The target was a haloacid dehalogenase-like hydrolase from Bacteroidales.

Target sequence: MHGGATLALAETVAGLGSMILCNPDEFVVGMQVSGNHISSAHEGDTVRAVGTIIHKGRSSHIWNVDVFTSTDKLVSSVRVVNSILKKR

Starting minibinder sequence: QSLKERARRFLEEFPEDRGLPLRLVPGSEVKVKMDGDVLEVRYVAVDEDGDEFPVVIEIILDPNANQ

Predicted complex (target, then binder):
Amino acid sequence: MHGGATLALAETVAGLGSMILCNPDEFVVGMQVSGNHISSAHEGDTVRAVGTIIHKGRSSHIWNVDVFTSTDKLVSSVRVVNSILKKR
Amino acid sequence: QSLKERARRFLEEFPEDRGLPLRLVPGSEVKVKMDGDVLEVRYVAVDEDGDEFPVVIEIILDPNANQ
Repeated sequence: MHGGATLALAETVAGLGSMILCNPDEFVVGMQVSGNHISSAHEGDTVRAVGTIIHKGRSSHIWNVDVFTSTDKLVSSVRVVNSILKKR
Repeated sequence: QSLKERARRFLEEFPEDRGLPLRLVPGSEVKVKMDGDVLEVRYVAVDEDGDEFPVVIEIILDPNANQ
């Protein structure tokens, strides 16, 4: 699994987490993704992505997402900032 | 709408809407479990090369929560 895919996974994790935390009148917009790709996962290997909310603000969420192989080797560590907007 | 259905819909739509190079294998099962403050989601992802990866997502909703 290459860096672009692990970054995409991190965005997906943070997006899902923010979506769950939002009120029904809110929606999630990704603002910033920054991270380090440290190693690779092999085809067919299970990857484990751990999302931790660092900051749950009124209009923003900050997530840390770490991605590991099945042997707990760190693949990437990513910071995601989401904006939380109100629906009309 | 159940948490499982919300997660499945998100996993189907978000990567396509954003053009992400990793997405849910079409038609595959999404398993969802809440264990205390940890949401666990299991699914199979596929990358642009067609390689499949079983994925376990763990979302920790309270940074001080007892696991």

All structures and changes in binding described here were predicted by a computational model, not measured.

## Step 1: A7V

A7, in the binder's first helix, only grazed target L16. Substituting valine made the modelled interaction stronger than in the starting design, and A7V was carried forward. V7 rested against target L16, although binder L3 lost contact with target I20. The branched side chain probably filled hydrophobic space that alanine had left open.

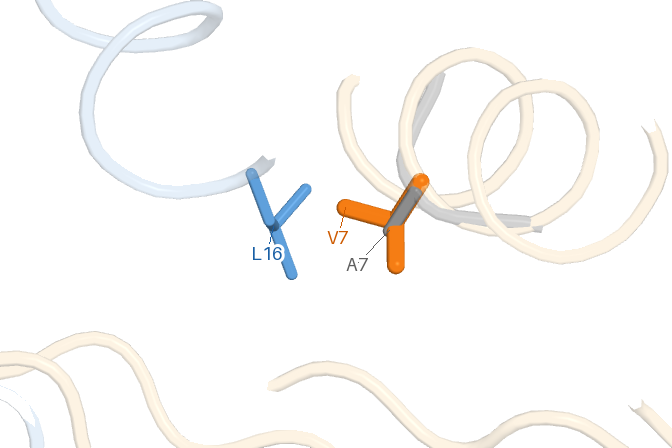
A7V beside target L16, with the old side chain in gray, the new one in orange and the target in blue. The close-ups each come from a single predicted structure, whose polar contacts are dashed; only those that persist from model to model count as bonds in the text.

## Step 2: V56I

Binder V56, in the fourth strand, made backbone hydrogen bonds with target V47 and A49 and lay against R48. Isoleucine scored level with the best design so far and was not kept. It preserved those contacts and also reached target T46, an addition that apparently mattered little.

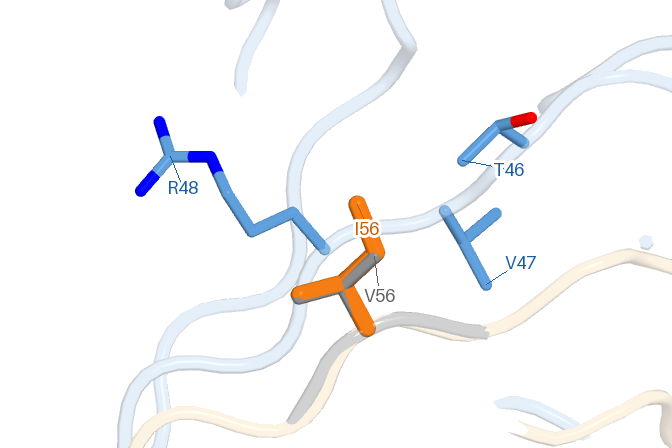
V56I with target T46, V47 and R48.

## Step 3: F10T

The ring of binder F10 lay across T12, G15, L16 and M19 on a target helix. Predicted binding was weaker with threonine, so phenylalanine stayed. T10 still met target L16 and M19 but no longer reached T12 or G15. A small, polar side chain probably could not replace a broad ring over the shallow surface left by glycine.

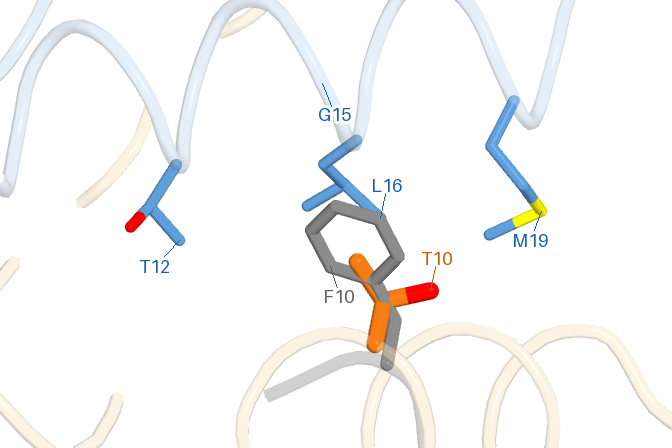
F10T with target T12, G15, L16 and M19.

## Step 4: P21I

P21, in a binder loop, touched target A8. The predicted effect of isoleucine was neutral, and proline was retained. I21 met target G4 and A5 instead, while binder L20 lost target A8 and binder F14 gained target G15. These gains and losses may have balanced out.

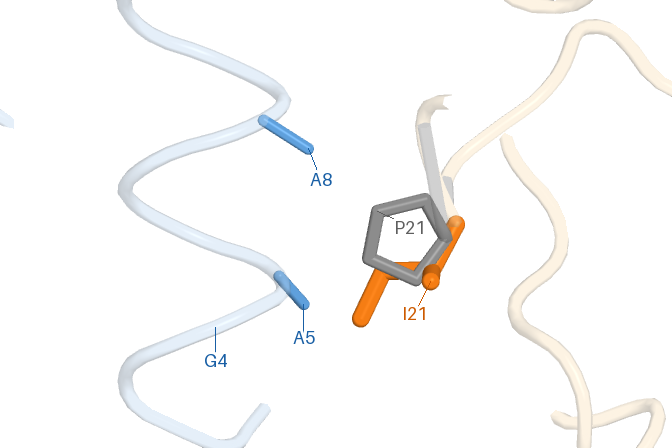
P21I near target G4, A5 and A8.

## Step 5: I59V

From the fourth strand, binder I59 reached target V13, L16, G17 and W63. Shortening it to valine left the modelled interaction about the same, and the substitution was dropped. V59 kept only W63 among those target neighbors. The contacts did not explain why this loss was tolerated.

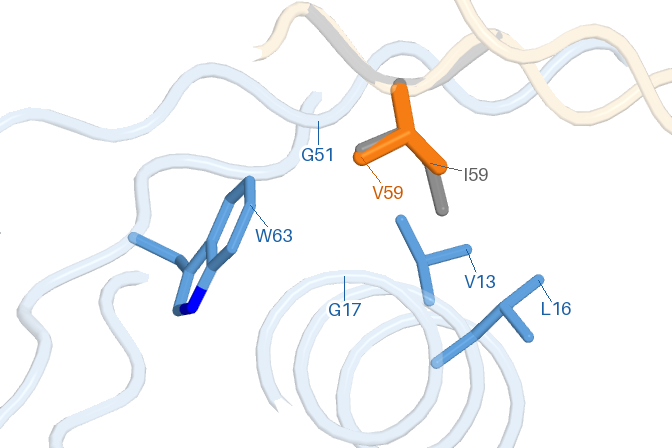
I59V among target V13, L16, G17, G51 and W63.

## Step 6: E52A

Binder E52 shared a backbone hydrogen bond with G44 in a target loop. The alanine variant was comparable by the score to the best design so far and was set aside. The bond survived, and binder R18 gained a hydrogen bond to the backbone of target V28. The glutamate side chain seemed dispensable, as suits a contact made through the main chain.

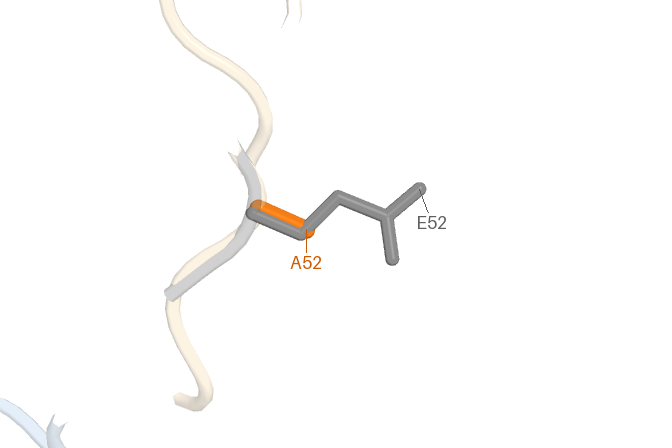
E52A, with no target residue close enough to be drawn.

## Step 7: D51Q

Binder D51 sat against target E43, placing negative charges close together. With glutamine, predicted binding was essentially unchanged, so aspartate remained. Q51 still touched target E43 without the like-charge pairing, suggesting that the repulsion had cost little.

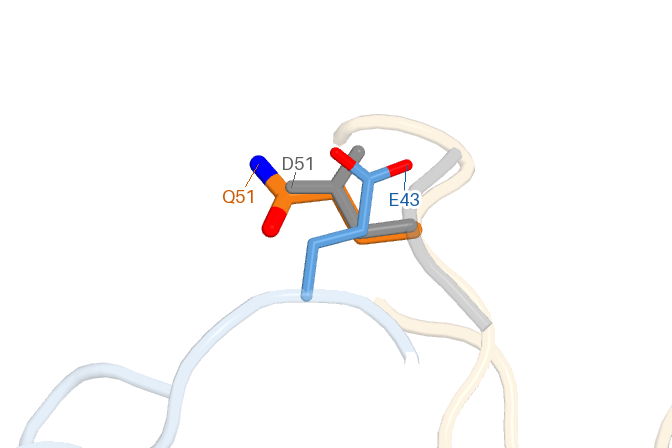
D51Q beside target E43.

## Step 8: P63W

P63, in the loop near the binder's C-terminus, rested on target I53. Tryptophan scored neither clearly above nor below the best design so far and was not adopted. W63 found no stable contact with the target, while binder R18 gained a hydrogen bond to the backbone of target V28. Either the proline contact was minor or the new bond offset its loss.

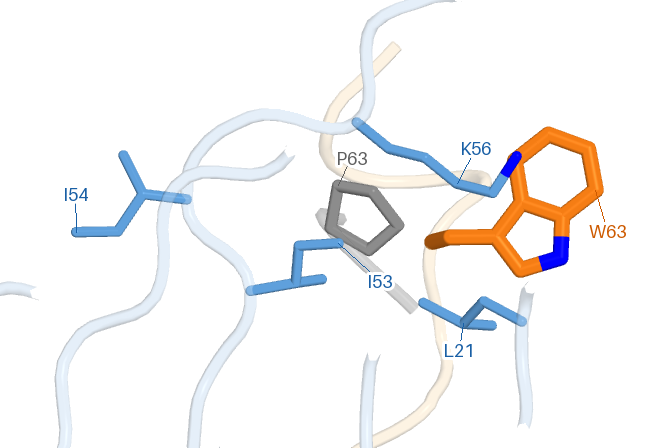
P63W with target L21, I53, I54 and K56.

## Step 9: E58V

Binder E58 formed a salt bridge with target R48 and backbone hydrogen bonds with target A49 and G51. Valine had no clear predicted effect, and glutamate stayed. V58 kept the backbone bonds and traded the salt bridge for contact with target V50, while binder V55 lost target V47. The new hydrophobic contact may have compensated for the missing charge pair.

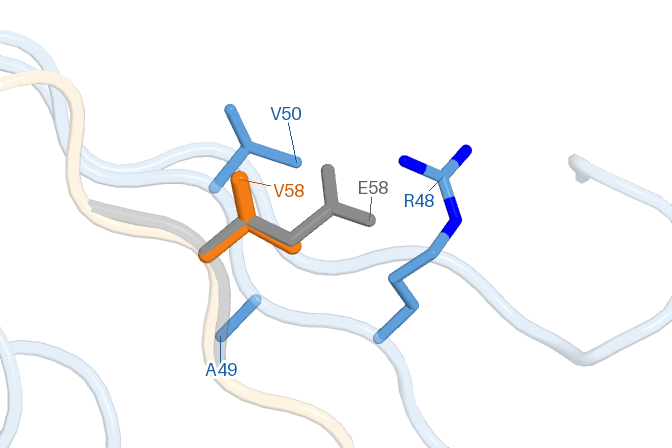
E58V with target R48, A49 and V50.

## Step 10: V7Y

Binder V7, introduced in step 1, leaned on target L16. Replacing it with tyrosine made the modelled interaction weaker, so valine was kept. Y7 touched target M19 and I20 as well as L16. Elsewhere, binder I59 lost target V13 and binder E58 gained target V50. The ring may have been too bulky for a space that valine filled better than alanine, shifting how the binder's strand sat.

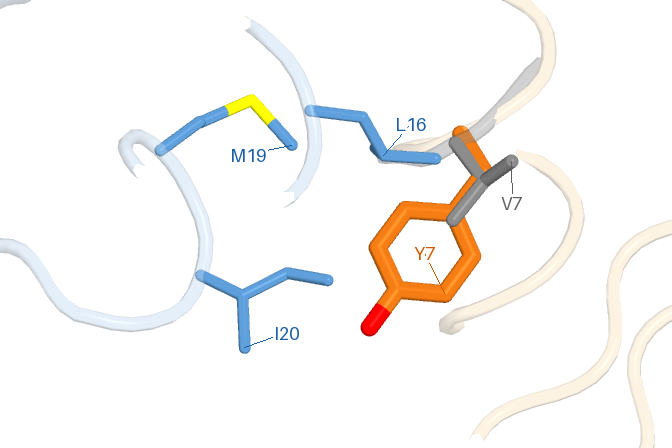
V7Y with target L16, M19 and I20.

## Step 11: V56Y

Binder V56 lay beside target R48, with its backbone paired to target V47 and A49. Predicted binding held steady with tyrosine, which was not carried forward. Y56 made the same contacts, while binder F53 gained target A41, H42 and V47 and binder V55 lost target V47. Since valine, isoleucine and tyrosine fared alike, this position probably contributed mainly through its backbone.

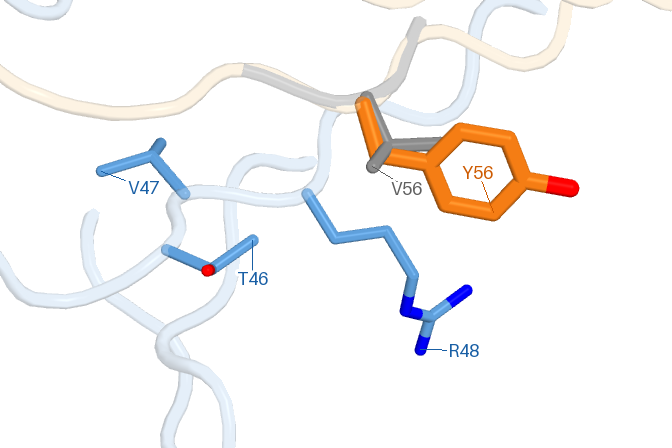
V56Y alongside target T46, V47 and R48.

## Step 12: D51E

This substitution lengthened binder D51, the acidic neighbor of target E43, while preserving its charge. The result scored on a par with the best design so far and was not retained. E51 stayed against target E43 with the charges still close, and binder F53 lost its contact with that residue. Side-chain length seemed to matter little here.

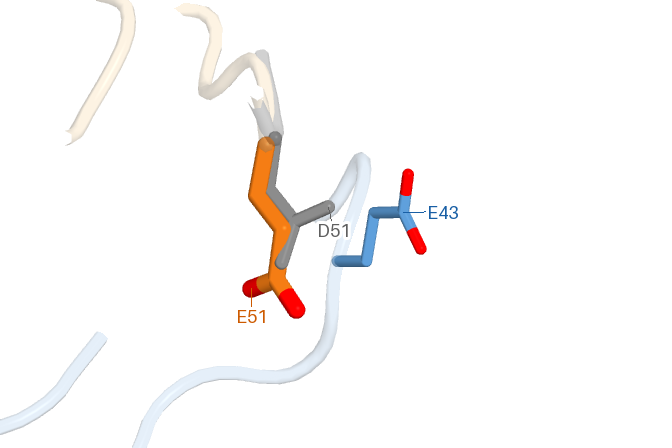
D51E next to target E43.

## Step 13: L11V

L11, in the binder's first helix, had only a marginal contact with target T12. Valine made no appreciable difference to predicted binding, and leucine remained. V11 had no persistent target contact, although binder L3 regained target I20 and binder I57 reached target L9. The position was probably too peripheral to have much influence.

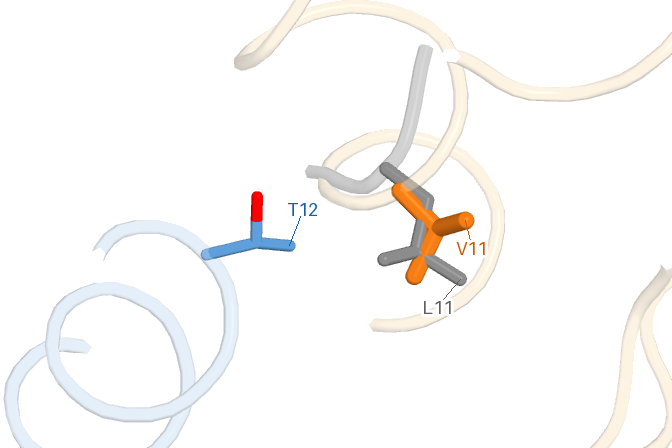
L11V near target T12.

## Step 14: D51N

Binder D51, adjoining target E43, was exchanged for an uncharged residue of similar size. The predicted effect was neutral, and the substitution was left out. N51 kept the contact without the repulsion. Together with the glutamine and glutamate results, this suggested that the negative charge here was not limiting the design.

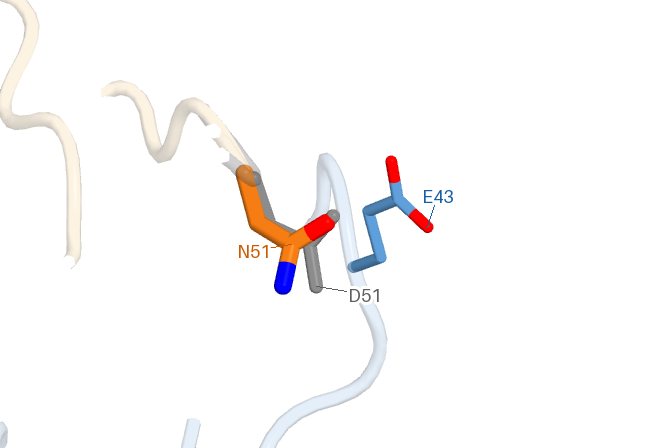
D51N with target E43.

## Step 15: V55I

Binder V55, in the fourth strand, nestled against target L9 and V47. Isoleucine was about equal by the score, so valine stayed. I55 met the same residues, and binder F53 gained target V47. This hydrophobic patch appeared to accommodate the extra carbon without benefiting from it.

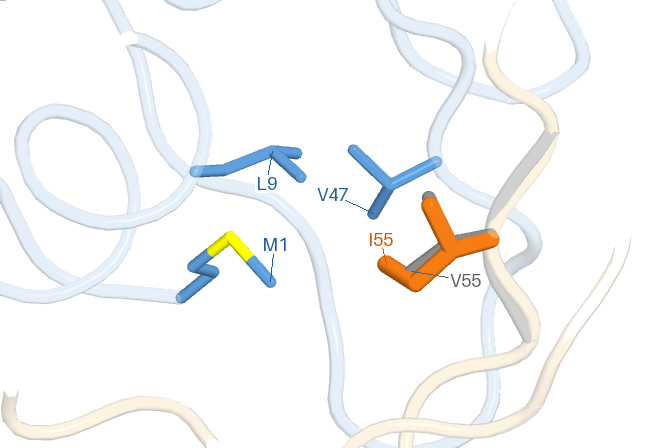
V55I with target M1, L9 and V47.

## Step 16: I60Q

Binder I60, at the end of the fourth strand, made backbone hydrogen bonds with target G51 and I53. The glutamine variant scored above the best design so far and replaced it. Q60 kept the same bonds, and binder L39 lost target I20, so the contacts did not account for the gain. A polar side chain may have suited a position where isoleucine had no hydrophobic partner on the target.

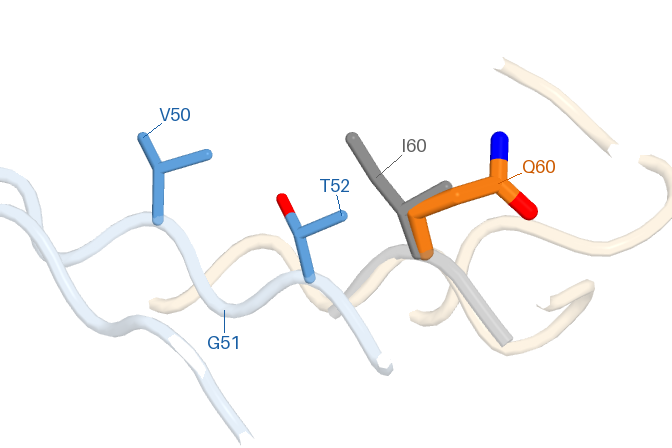
I60Q with target V50, G51 and T52.

## The final design

The best design overall carried A7V and I60Q. Its predicted binding was stronger than that of the starting design, and its interface was modelled with confidence.

Final sequence: QSLKERVRRFLEEFPEDRGLPLRLVPGSEVKVKMDGDVLEVRYVAVDEDGDEFPVVIEIQLDPNANQ

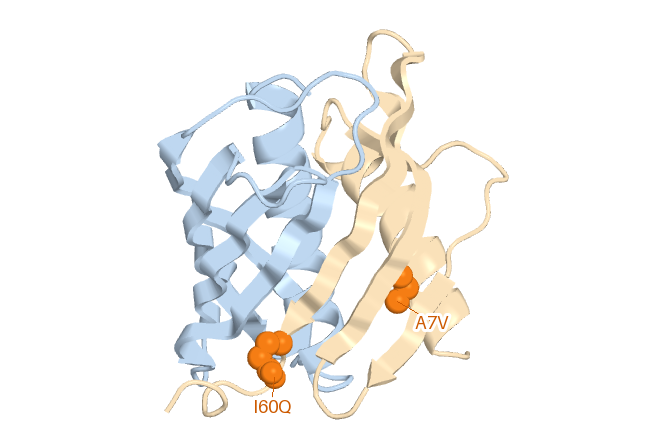
The whole final complex, with the target in pale blue, the binder in pale orange and the side chains changed by A7V and I60Q as orange spheres.

## What the predictions favored

The predictions favored well-fitted hydrophobic side chains against the target helix bearing T12, G15, L16 and M19. Binder position 10 did better with an aromatic ring than with threonine, and position 7 did better with valine than with either alanine or tyrosine. Binder F14, L20, L22, V55, I57 and I59 extended this nonpolar face, with valine and isoleucine about equally acceptable at positions 55 and 59.

The other main part of the modelled interface was strand pairing, in which binder positions 54, 56, 58 and 60 hydrogen-bonded to the backbone of target V47, A49, G51 and I53. Binder positions 56 and 58 tolerated the alternatives tried, even the loss of a salt bridge, while position 60 favored glutamine over isoleucine.

The changes to avoid, by these predictions, were a small polar residue at binder position 10 and a bulky ring at position 7. Neutralizing the binder's charge beside target E43 brought no predicted gain, and added contacts alone were a poor guide to a better design.